# Side-chain changes in a minibinder against a Bacteroidota NUDIX hydrolase

A tryptophan set in a loop is the most distinctive residue of the binding site on this target, a NUDIX hydrolase from Bacteroidota. The site also includes hydrophobic side chains, prolines and several charged residues. The binder is a 64-residue minibinder with three helices.

Target sequence: MDISFIHELEHKLDEDLPGERIQNLMAPPGGEKYRELSLDHMTACVMLLLFPKDNEWHFALIERTSRNPLDKHSGQISLPGGKMTDHDYSFEDCALRETYEEIGVSPDSIGILGHLTPLYVYVSNFLVHPFIGFTTEYPRFTLQKSEVEDIIELPLEHILKSRNKGVTDMEVRDHLIHDVPYYDINGKKLWGATAMIVSEMEYIIRDLL

Starting binder sequence: DDEDIEKIKENLKKIAGMDFSKMTDEEKDELAKNLLQFFTVPLPTEELSEISLDLIDLVKNSDN

A model of the two together, with the target as the first chain:
């Protein structure tokens, strides 16, 4: 596997990040005004884990056991991650611990390349710290079955293609919520905070692939 | 964790206490879209998901 992409990506992550403006391309319309950070926020950390598969870089998404309000037949699609605890030494340690707990990839096998722009989620009062990490070999995934229904091993090139992106109206109970942007993940929709995080990575990698 | 769930519930109560009658239809739709983001971040449970959906109902059904 050619590691030059990883070296280029690491250099890009050391530059000024694209930031909130690029994340907002995948935000539901109007969400921008709910980004004022509360002083009493909780902290979560997530991992964009890159790994080689079939001579291509992939990243890991997980289908959680919790229900997806847009598709009753599938769980929520998210990144490995979770709430920071008092036992975590850093945000990076939190992301590594959660990745190990949820998908079984050892911290010792992950090289951290950098971070993306923290994302405040008004409804839950979480500040989410995203990290990008990589492995040099295809990892052996071991899923934590109580939280993770399935893993999605997605080629990085997938998110670059316009045919894999769309905008949809979402029906939630008796209400129609208009113009929600999403990534199509093999017939499932990735949207909301996770899609916003992925959007910043997409922007950064577009010229590297 | 019960403490984390109570913190999230307290934030949802703050949102429920907003005066929706002063909001435009566009502002209500924006708030409802933000409430959907709850389902894409850590710590949803079935209980919290139901509270969030009930809150979307409240926002979208409120009078201007």
């Amino acid at each position: 596997m050619d590691i030059s992409f990883i070296h280029e990506l690491e250099h890009k992550l050391d530059e000024d990040l694209p930031g909130e403006r690029i994340q907002n391309l995948m935000a539901p319309p109007g969400g921008e005004k709910y980004r004022e950070l509360s002083l009493d926020h909780m902290t979560a950390c997530v991992m964009l884990l890159l790994f080689p598969k079939d001579n291509e870089w992939h990243f890991a998404l997980i289908e959680r056991t919790s229900r997806n309000p847009l598709d009753k037949h599938s769980g929520q699609i998210s990144l490995p991650g979770g709430k920071m605890t008092d036992h975590d030494y850093s945000f990076e340690d939190c992301a590594l611990r959660e990745t190990y707990e949820e998908i079984g990839v050892s911290p010792d096998s992950i090289g951290i390349l950098g971070h993306l722009t923290p994302l405040y989620v008004y409804v839950s009062n979480f500040l989410v710290h995203p990290f990008i990490g990589f492995t040099t070999e295809y990892p052996r995934f071991t899923l934590q079955k109580s939280e993770v229904e399935d893993i999605i091993e997605l080629p990085l090139e997938h998110i670059l293609k316009s045919r894999n992106k769309g905008v949809t109206d979402m029906e939630v109970r008796d209400h129609l919520i208009h113009d929600v942007p999403y990534y199509d993940i093999n017939g499932k929709k990735l949207w909301g905070a996770t899609a916003m995080i992925v959007s910043e990575m997409e922007y950064i990698i577009r010229d590297l692939l | 964790d019960d403490e984390d769930i109570e913190k999230i519930k307290e934030n949802l109560k703050k949102i429920a206490g907003m005066d929706f009658s002063k909001m435009t239809d566009e502002e209500k739709d924006e708030l409802a879209k933000n409430l959907l983001q709850f389902f894409t971040v850590p710590l949803p449970t079935e209980e919290l998901s139901e509270i969030s959906l009930d809150l979307i109902d409240l926002v979208k059904n409120s009078d201007n």

All structures and effects described here are computed from predicted models of the interface, not measured. Each round makes one change to the best design so far and is judged against it.

## Round 1: Ser52→Val

Binder Ser52, in helix 3, has no stable contact with the target. In the prediction, Ser52→Val appears to boost binding, and it is carried forward.

The valine makes no lasting contact either. Elsewhere, binder Asp29 gains packing and hydrogen bonds with target His178, while helix 1 loses contacts with target Met42 and Val123. The benefit may be indirect, perhaps through the way the binder's helices sit together.

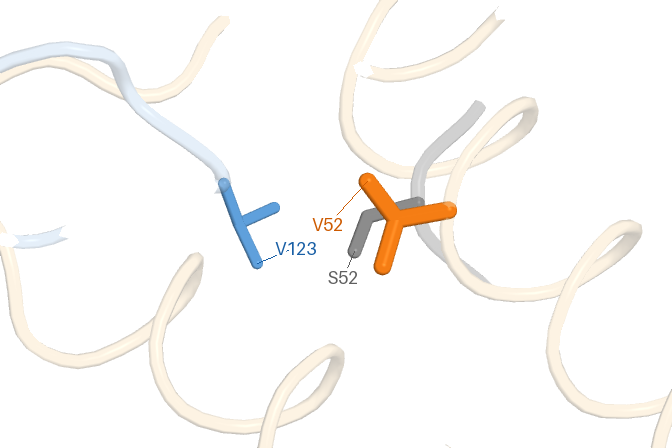
Ser52→Val, with the old side chain in gray, the new one in orange and target Val123 in blue. Dashes in these pictures mark polar contacts in a single prediction; the discussion ignores those that don't recur across predictions.

## Round 2: Ser49→Tyr

Binder Ser49, also in helix 3, has no regular partner on the target. Following Ser49→Tyr, the target is predicted to be bound about as well as by the best design so far, so serine stays.

The tyrosine reaches target Asn68 and Pro69, and binder Glu46 meets target Arg67. The added contacts bring no evident benefit in this design.

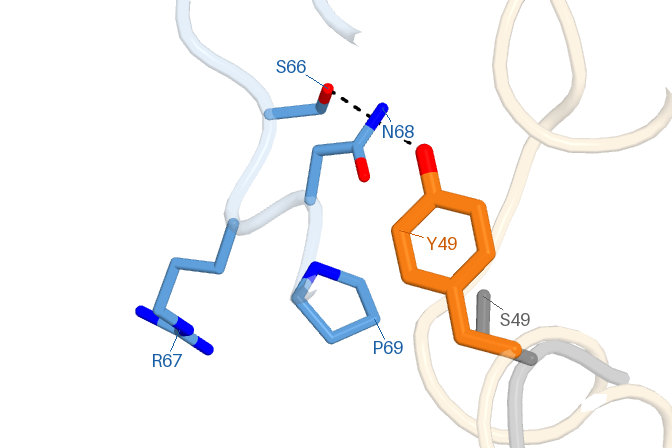
Ser49→Tyr, with target Ser66, Arg67, Asn68 and Pro69.

## Round 3: Lys60→Leu

Binder Lys60, in helix 3, rests against target His175 and hydrogen-bonds to the backbone of target Leu176. For the Lys60→Leu variant, the modelled interface binds about the same, and the change is not kept.

Leucine touches target His175 and Ile177 but cannot make the hydrogen bond, and binder Asp29 loses some contact with target His178. New hydrophobic packing may roughly offset these losses.

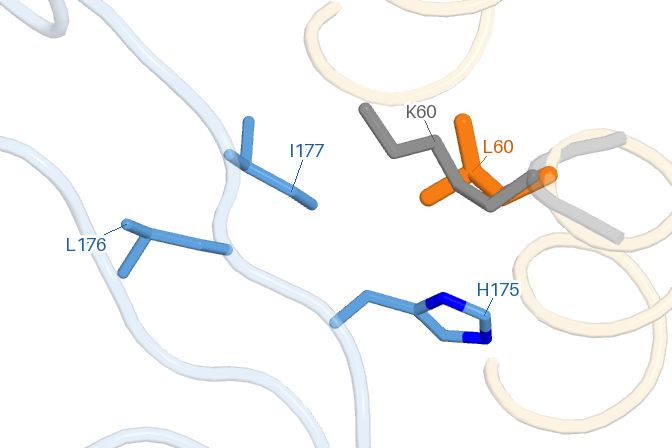
Lys60→Leu, with target His175, Leu176 and Ile177.

## Round 4: Phe38→Val

Binder Phe38, in helix 2, lies against target Val123 and Ser124. The model suggests that Phe38→Val leaves affinity lower than before, so phenylalanine remains.

Valine still reaches target Val123 but not Ser124, and binder Asp29 and Ala32 lose contacts with target His178 and Ile177. The smaller side chain probably covers this patch less fully, and its β-branching is less suited to a helix.

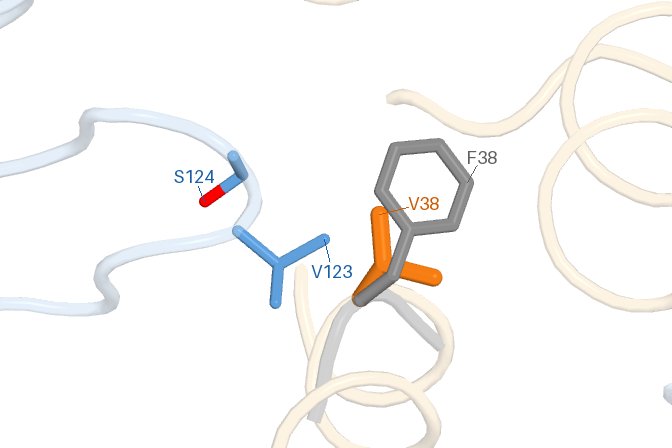
Phe38→Val, with target Val123 and Ser124.

## Round 5: Gln37→Phe

Binder Gln37, in helix 2, touches target Gly192 and hydrogen-bonds to the backbone of target Ala193. Essentially no effect on affinity is expected from Gln37→Phe, and glutamine stays.

The ring contacts target Pro28, Gly192, Ala193 and Met196, while binder Ile8 and Phe38 lose target Ser124. Broader nonpolar contact seems only to compensate for the missing hydrogen bond and the packing lost elsewhere.

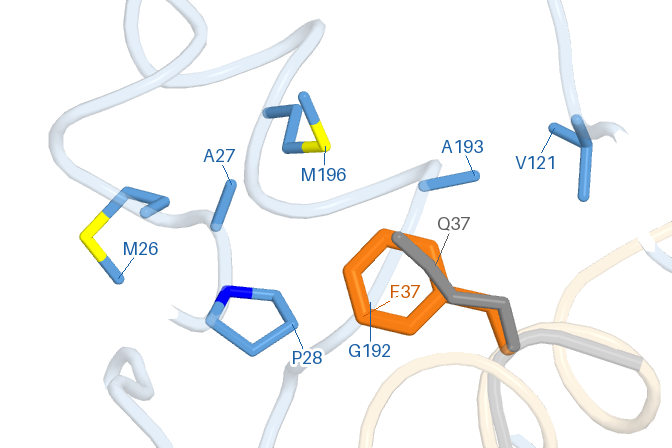
Gln37→Phe, with target residues including Pro28, Gly192, Ala193 and Met196.

## Round 6: Leu31→Lys

Binder Leu31, in helix 2, sits against target Tyr34. In the prediction, Leu31→Lys appears to compromise binding severely, and it is discarded.

The variant cannot be placed reliably on the target, so its contacts are unknown. One plausible cause is the cost of putting a charge where a hydrophobic side chain meets the tyrosine ring.

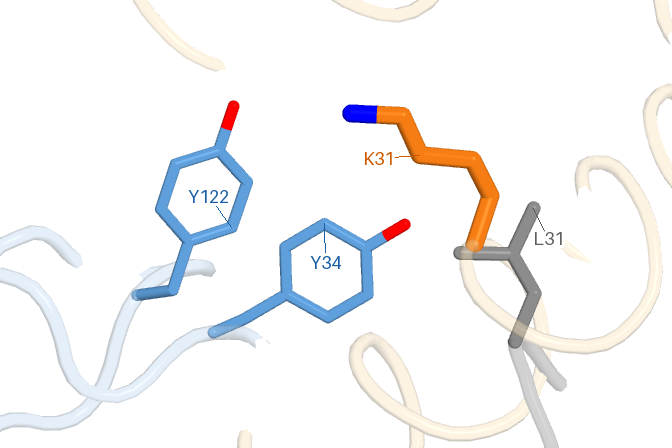
Leu31→Lys, with target Tyr34 and Tyr122.

## Round 7: Leu36→Phe

Binder Leu36, in helix 2, nestles among target Leu70, Val172, Ile177 and Trp191. Following Leu36→Phe, the target is expected to be bound less well than by the best design so far, and leucine is retained.

Phenylalanine gives up target Leu70 and adds target His73 and Met170, while binder Ile8, Asp29 and Ala32 lose contacts. The larger ring may fit this hydrophobic pocket only by displacing the binder, so touching more residues need not mean a better fit.

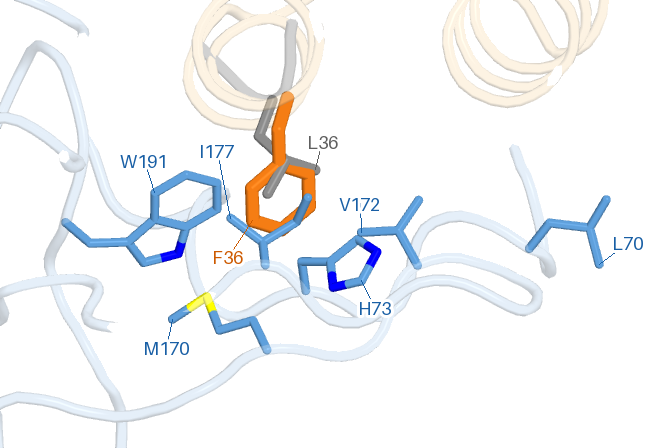
Leu36→Phe, with target Leu70, His73, Met170, Val172, Ile177 and Trp191.

## Round 8: Asp57→Leu

Binder Asp57, in helix 3, forms a salt bridge with target Arg173 and a hydrogen bond with target His175. For the Asp57→Leu variant, the interface is predicted to bind worse, and the change is dropped.

Leucine touches both target residues but makes neither polar interaction. A new hydrogen bond from binder Asn61 to target His175 apparently does not make up for the lost charge pairing.

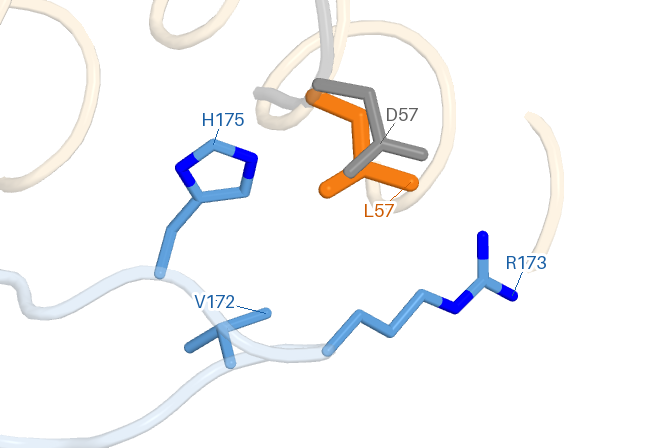
Asp57→Leu, with target Val172, Arg173 and His175.

## Round 9: Asp29→Trp

Binder Asp29, in helix 2, contacts target Ile177 and His178, hydrogen-bonding to both the backbone and side chain of the histidine. The model suggests that Asp29→Trp leaves affinity far lower than before, so aspartate stays.

No dependable binding arrangement emerges. The bulky indole probably cannot reproduce the carboxylate's hydrogen bonds and may crowd this target strand.

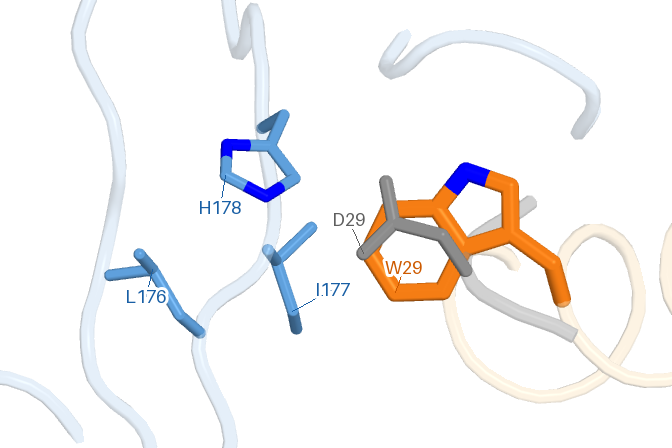
Asp29→Trp, with target Leu176, Ile177 and His178.

## Round 10: Ile15→Phe

Binder Ile15, in helix 1, leans on target Tyr122. The expected effect of Ile15→Phe on affinity is about neutral, and it is not adopted.

Phenylalanine keeps that contact and adds target Val123. Binder Asn11 gains contacts nearby, while binder Ile8 loses target Ser124. The position seems to accommodate either hydrophobic side chain.

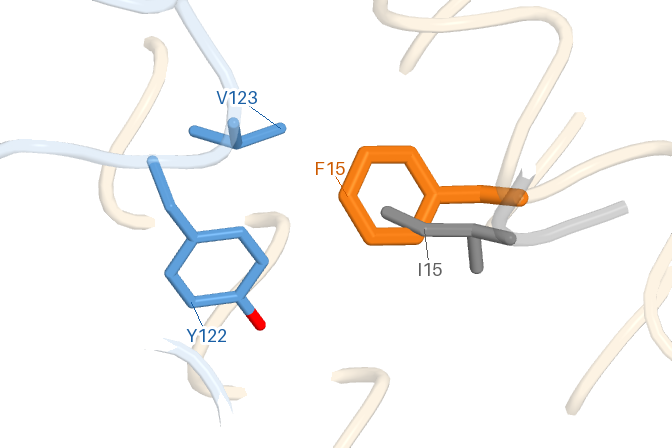
Ile15→Phe, with target Tyr122 and Val123.

## Round 11: Ile8→Thr

Binder Ile8, in helix 1, touches target Met42 and Ser124. As modelled, Ile8→Thr appears to strengthen binding, and it joins Val52 in the best design so far.

Threonine leaves the methionine but stays against target Ser124 and hydrogen-bonds to its backbone. Binder Asn11 also gains a hydrogen bond to target Tyr120. A small side chain with a hydroxyl probably suits this spot because it can pair with a polar backbone group.

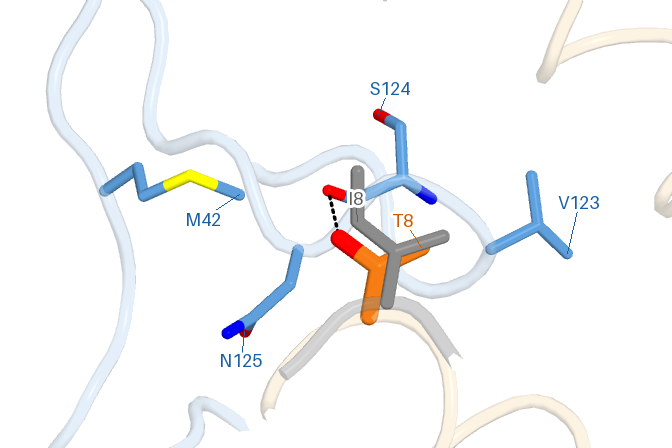
Ile8→Thr, with target Met42, Val123, Ser124 and Asn125.

## Round 12: Pro42→Glu

Binder Pro42, in the loop between helices 2 and 3, only grazes target Arg64 and Phe126. Following Pro42→Glu, predicted binding is far weaker than for the best design so far, and proline is retained.

Glutamate hydrogen-bonds to the backbone of target Lys83, but the hydrogen bonds just gained by binder Thr8 and Asn11 disappear. Proline's rigidity may hold the loop in a shape that positions the rest of the binder, and a charge may also be poorly tolerated here.

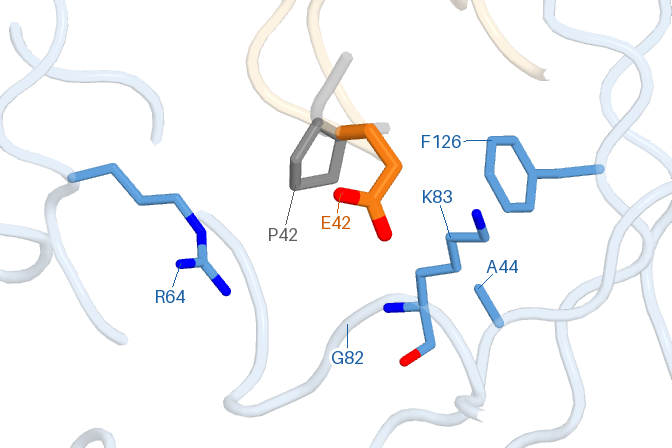
Pro42→Glu, with target Ala44, Arg64, Gly82, Lys83 and Phe126.

## Round 13: Thr40→Gln

Binder Thr40, at the end of helix 2, lies against target Trp191 and hydrogen-bonds to the backbone of target Ala193. For the Thr40→Gln variant, the computed interface binds worse, so threonine stays.

Glutamine touches target Trp191 and Gly192 but lacks the hydrogen bond. Its longer side chain probably carries the polar group past the backbone that threonine's hydroxyl reaches.

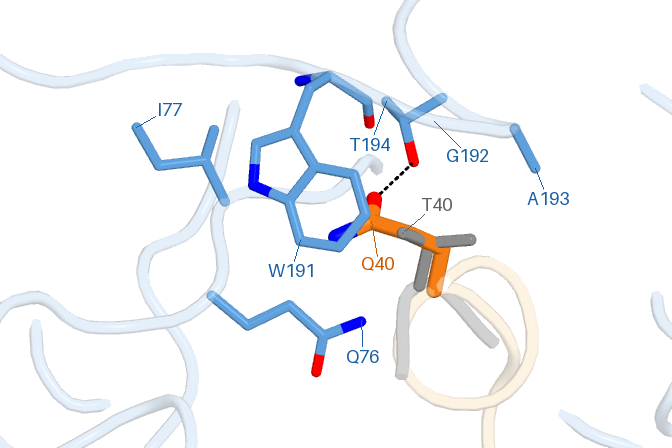
Thr40→Gln, with target residues including Trp191, Gly192, Ala193 and Thr194.

## Round 14: Leu43→Gly

Binder Leu43, in the loop after helix 2, contacts target Phe126. The model suggests that Leu43→Gly leaves affinity higher than before, and the change is carried forward.

Glycine has no persistent target contact. Binder Phe39 shifts from target Pro69 to Leu70, which binder Leu53 now also touches, and binder Glu30 loses its salt bridge with target Lys33. These exchanges do not clearly explain the gain, though glycine's backbone freedom may let the adjoining helices settle better.

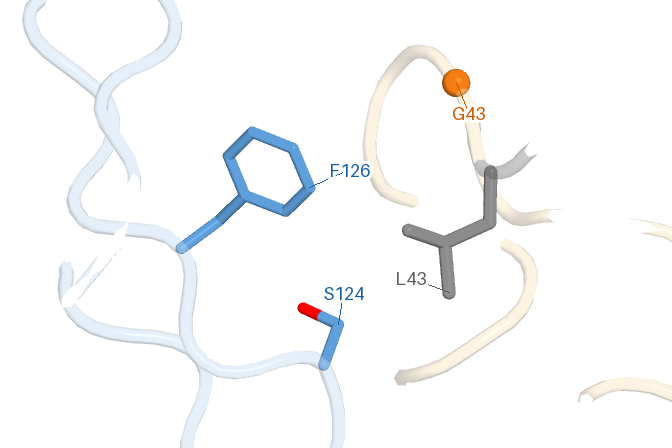
Leu43→Gly, with target Ser124 and Phe126.

## Round 15: Ser49→Tyr

Binder Ser49 still lacks a stable target contact in a design that now includes Thr8 and Gly43. The predicted effect of Ser49→Tyr on affinity is beneficial, and it is kept.

As in round 2, tyrosine lies against target Asn68 and Pro69. This time binder Phe39 also regains target Pro69 and forms a hydrogen bond from its own backbone to target Asn68, while binder Pro42 meets target Val46. The tyrosine's value thus seems to depend on its surroundings. The nearby Gly43 is a plausible reason, but its influence is not separated from that of Thr8.

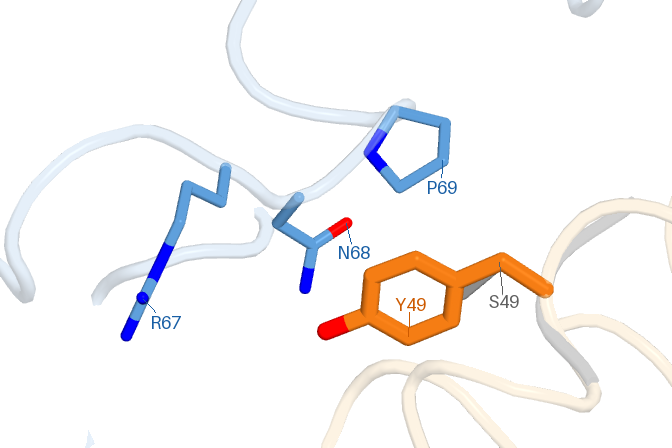
Ser49→Tyr, with target Arg67, Asn68 and Pro69.

## Round 16: Phe39→Ile

Binder Phe39, in helix 2, rests on target Pro69 and Leu70, and its backbone hydrogen-bonds to target Asn68. In the prediction, Phe39→Ile appears to weaken binding greatly, and it is discarded.

Isoleucine keeps target Pro69 and meets target Gln76 and Trp191, but loses the leucine contact and the hydrogen bond. Contacts also shift as far away as binder helix 1. The flat ring likely seats the binder against this target loop in a way that a branched side chain cannot.

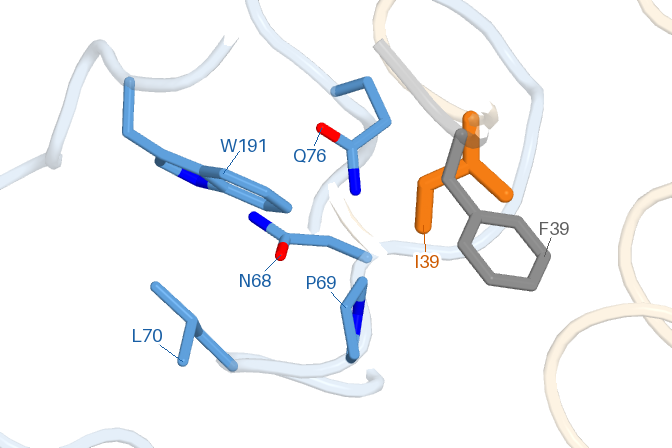
Phe39→Ile, with target Asn68, Pro69, Leu70, Gln76 and Trp191.

## Round 17: Lys33→Met

Binder Lys33, in helix 2, extends among target Pro28, Pro29, Ile177, His178 and Val180 and hydrogen-bonds to the histidine's backbone. Following Lys33→Met, the target is expected to be bound less well than by the best design so far, so lysine stays.

Methionine retains target Pro28, Ile177 and Val180 but loses Pro29 and His178, and binder Asp29 loses part of its contact with that histidine. Lysine probably suits this position by combining a long nonpolar stem with a tip that donates hydrogen bonds.

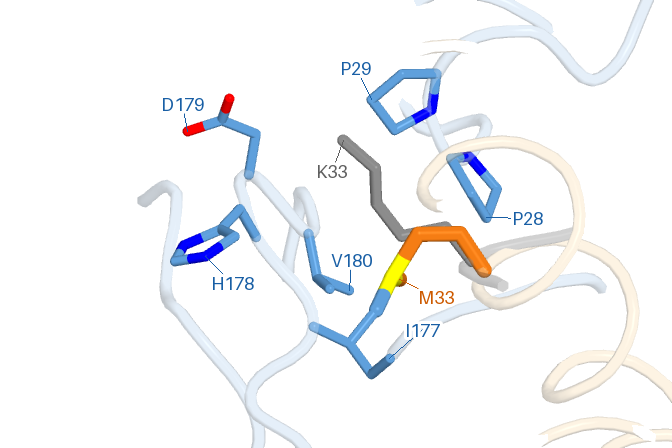
Lys33→Met, with target Pro28, Pro29, Ile177, His178, Asp179 and Val180.

## The resulting design

The best design overall comes from round 15 and carries Ile8→Thr, Leu43→Gly, Ser49→Tyr and Ser52→Val. It is predicted to bind far better than the starting design, and its interface is modelled with confidence.

Final binder sequence: DDEDIEKTKENLKKIAGMDFSKMTDEEKDELAKNLLQFFTVPGPTEELYEIVLDLIDLVKNSDN

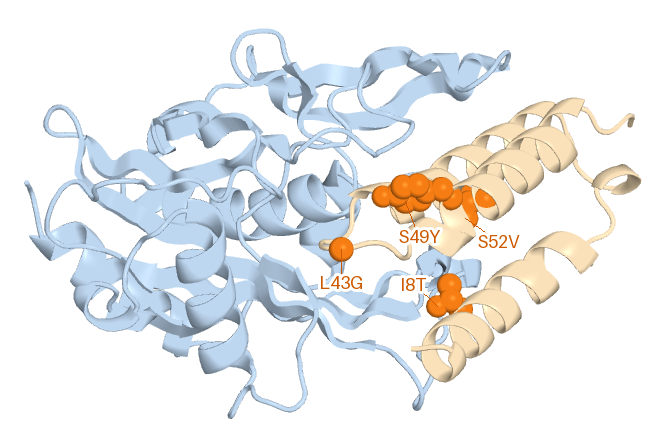
The whole final complex, with the target in pale blue, the binder in pale orange and the side chains that differ from the start as orange spheres.

## What this target wants from a binder

The predictions favor an interface built around binder helix 2, with hydrophobic side chains of particular shapes. Binder Leu31 meets target Tyr34, Leu36 fills the pocket beside target Trp191, Phe38 covers target Val123 and Ser124, and Phe39 lies on target Pro69 and Leu70.

Around these, they favor well-placed polar groups, often paired with the target's backbone. Binder Asp29 and Lys33 bond to target His178, Thr40 to target Ala193, and Thr8 to target Ser124. On helix 3, acidic Glu50, Asp54 and Asp57 face target Arg173, although only Asp57 is tested. The preferred binder loop has proline at 42 and glycine at 43. Valine at binder position 52 appears to help indirectly, and tyrosine at 49 helps in the design that already has Thr8 and Gly43.

The predictions argue against lysine at binder position 31, glutamate at 42, bulkier side chains at 29, 36 and 40, loss of the rings at 38 and 39, and nonpolar replacements at 33 and 57. Extra hydrophobic contact at 15, 37 or 60 brings no expected gain.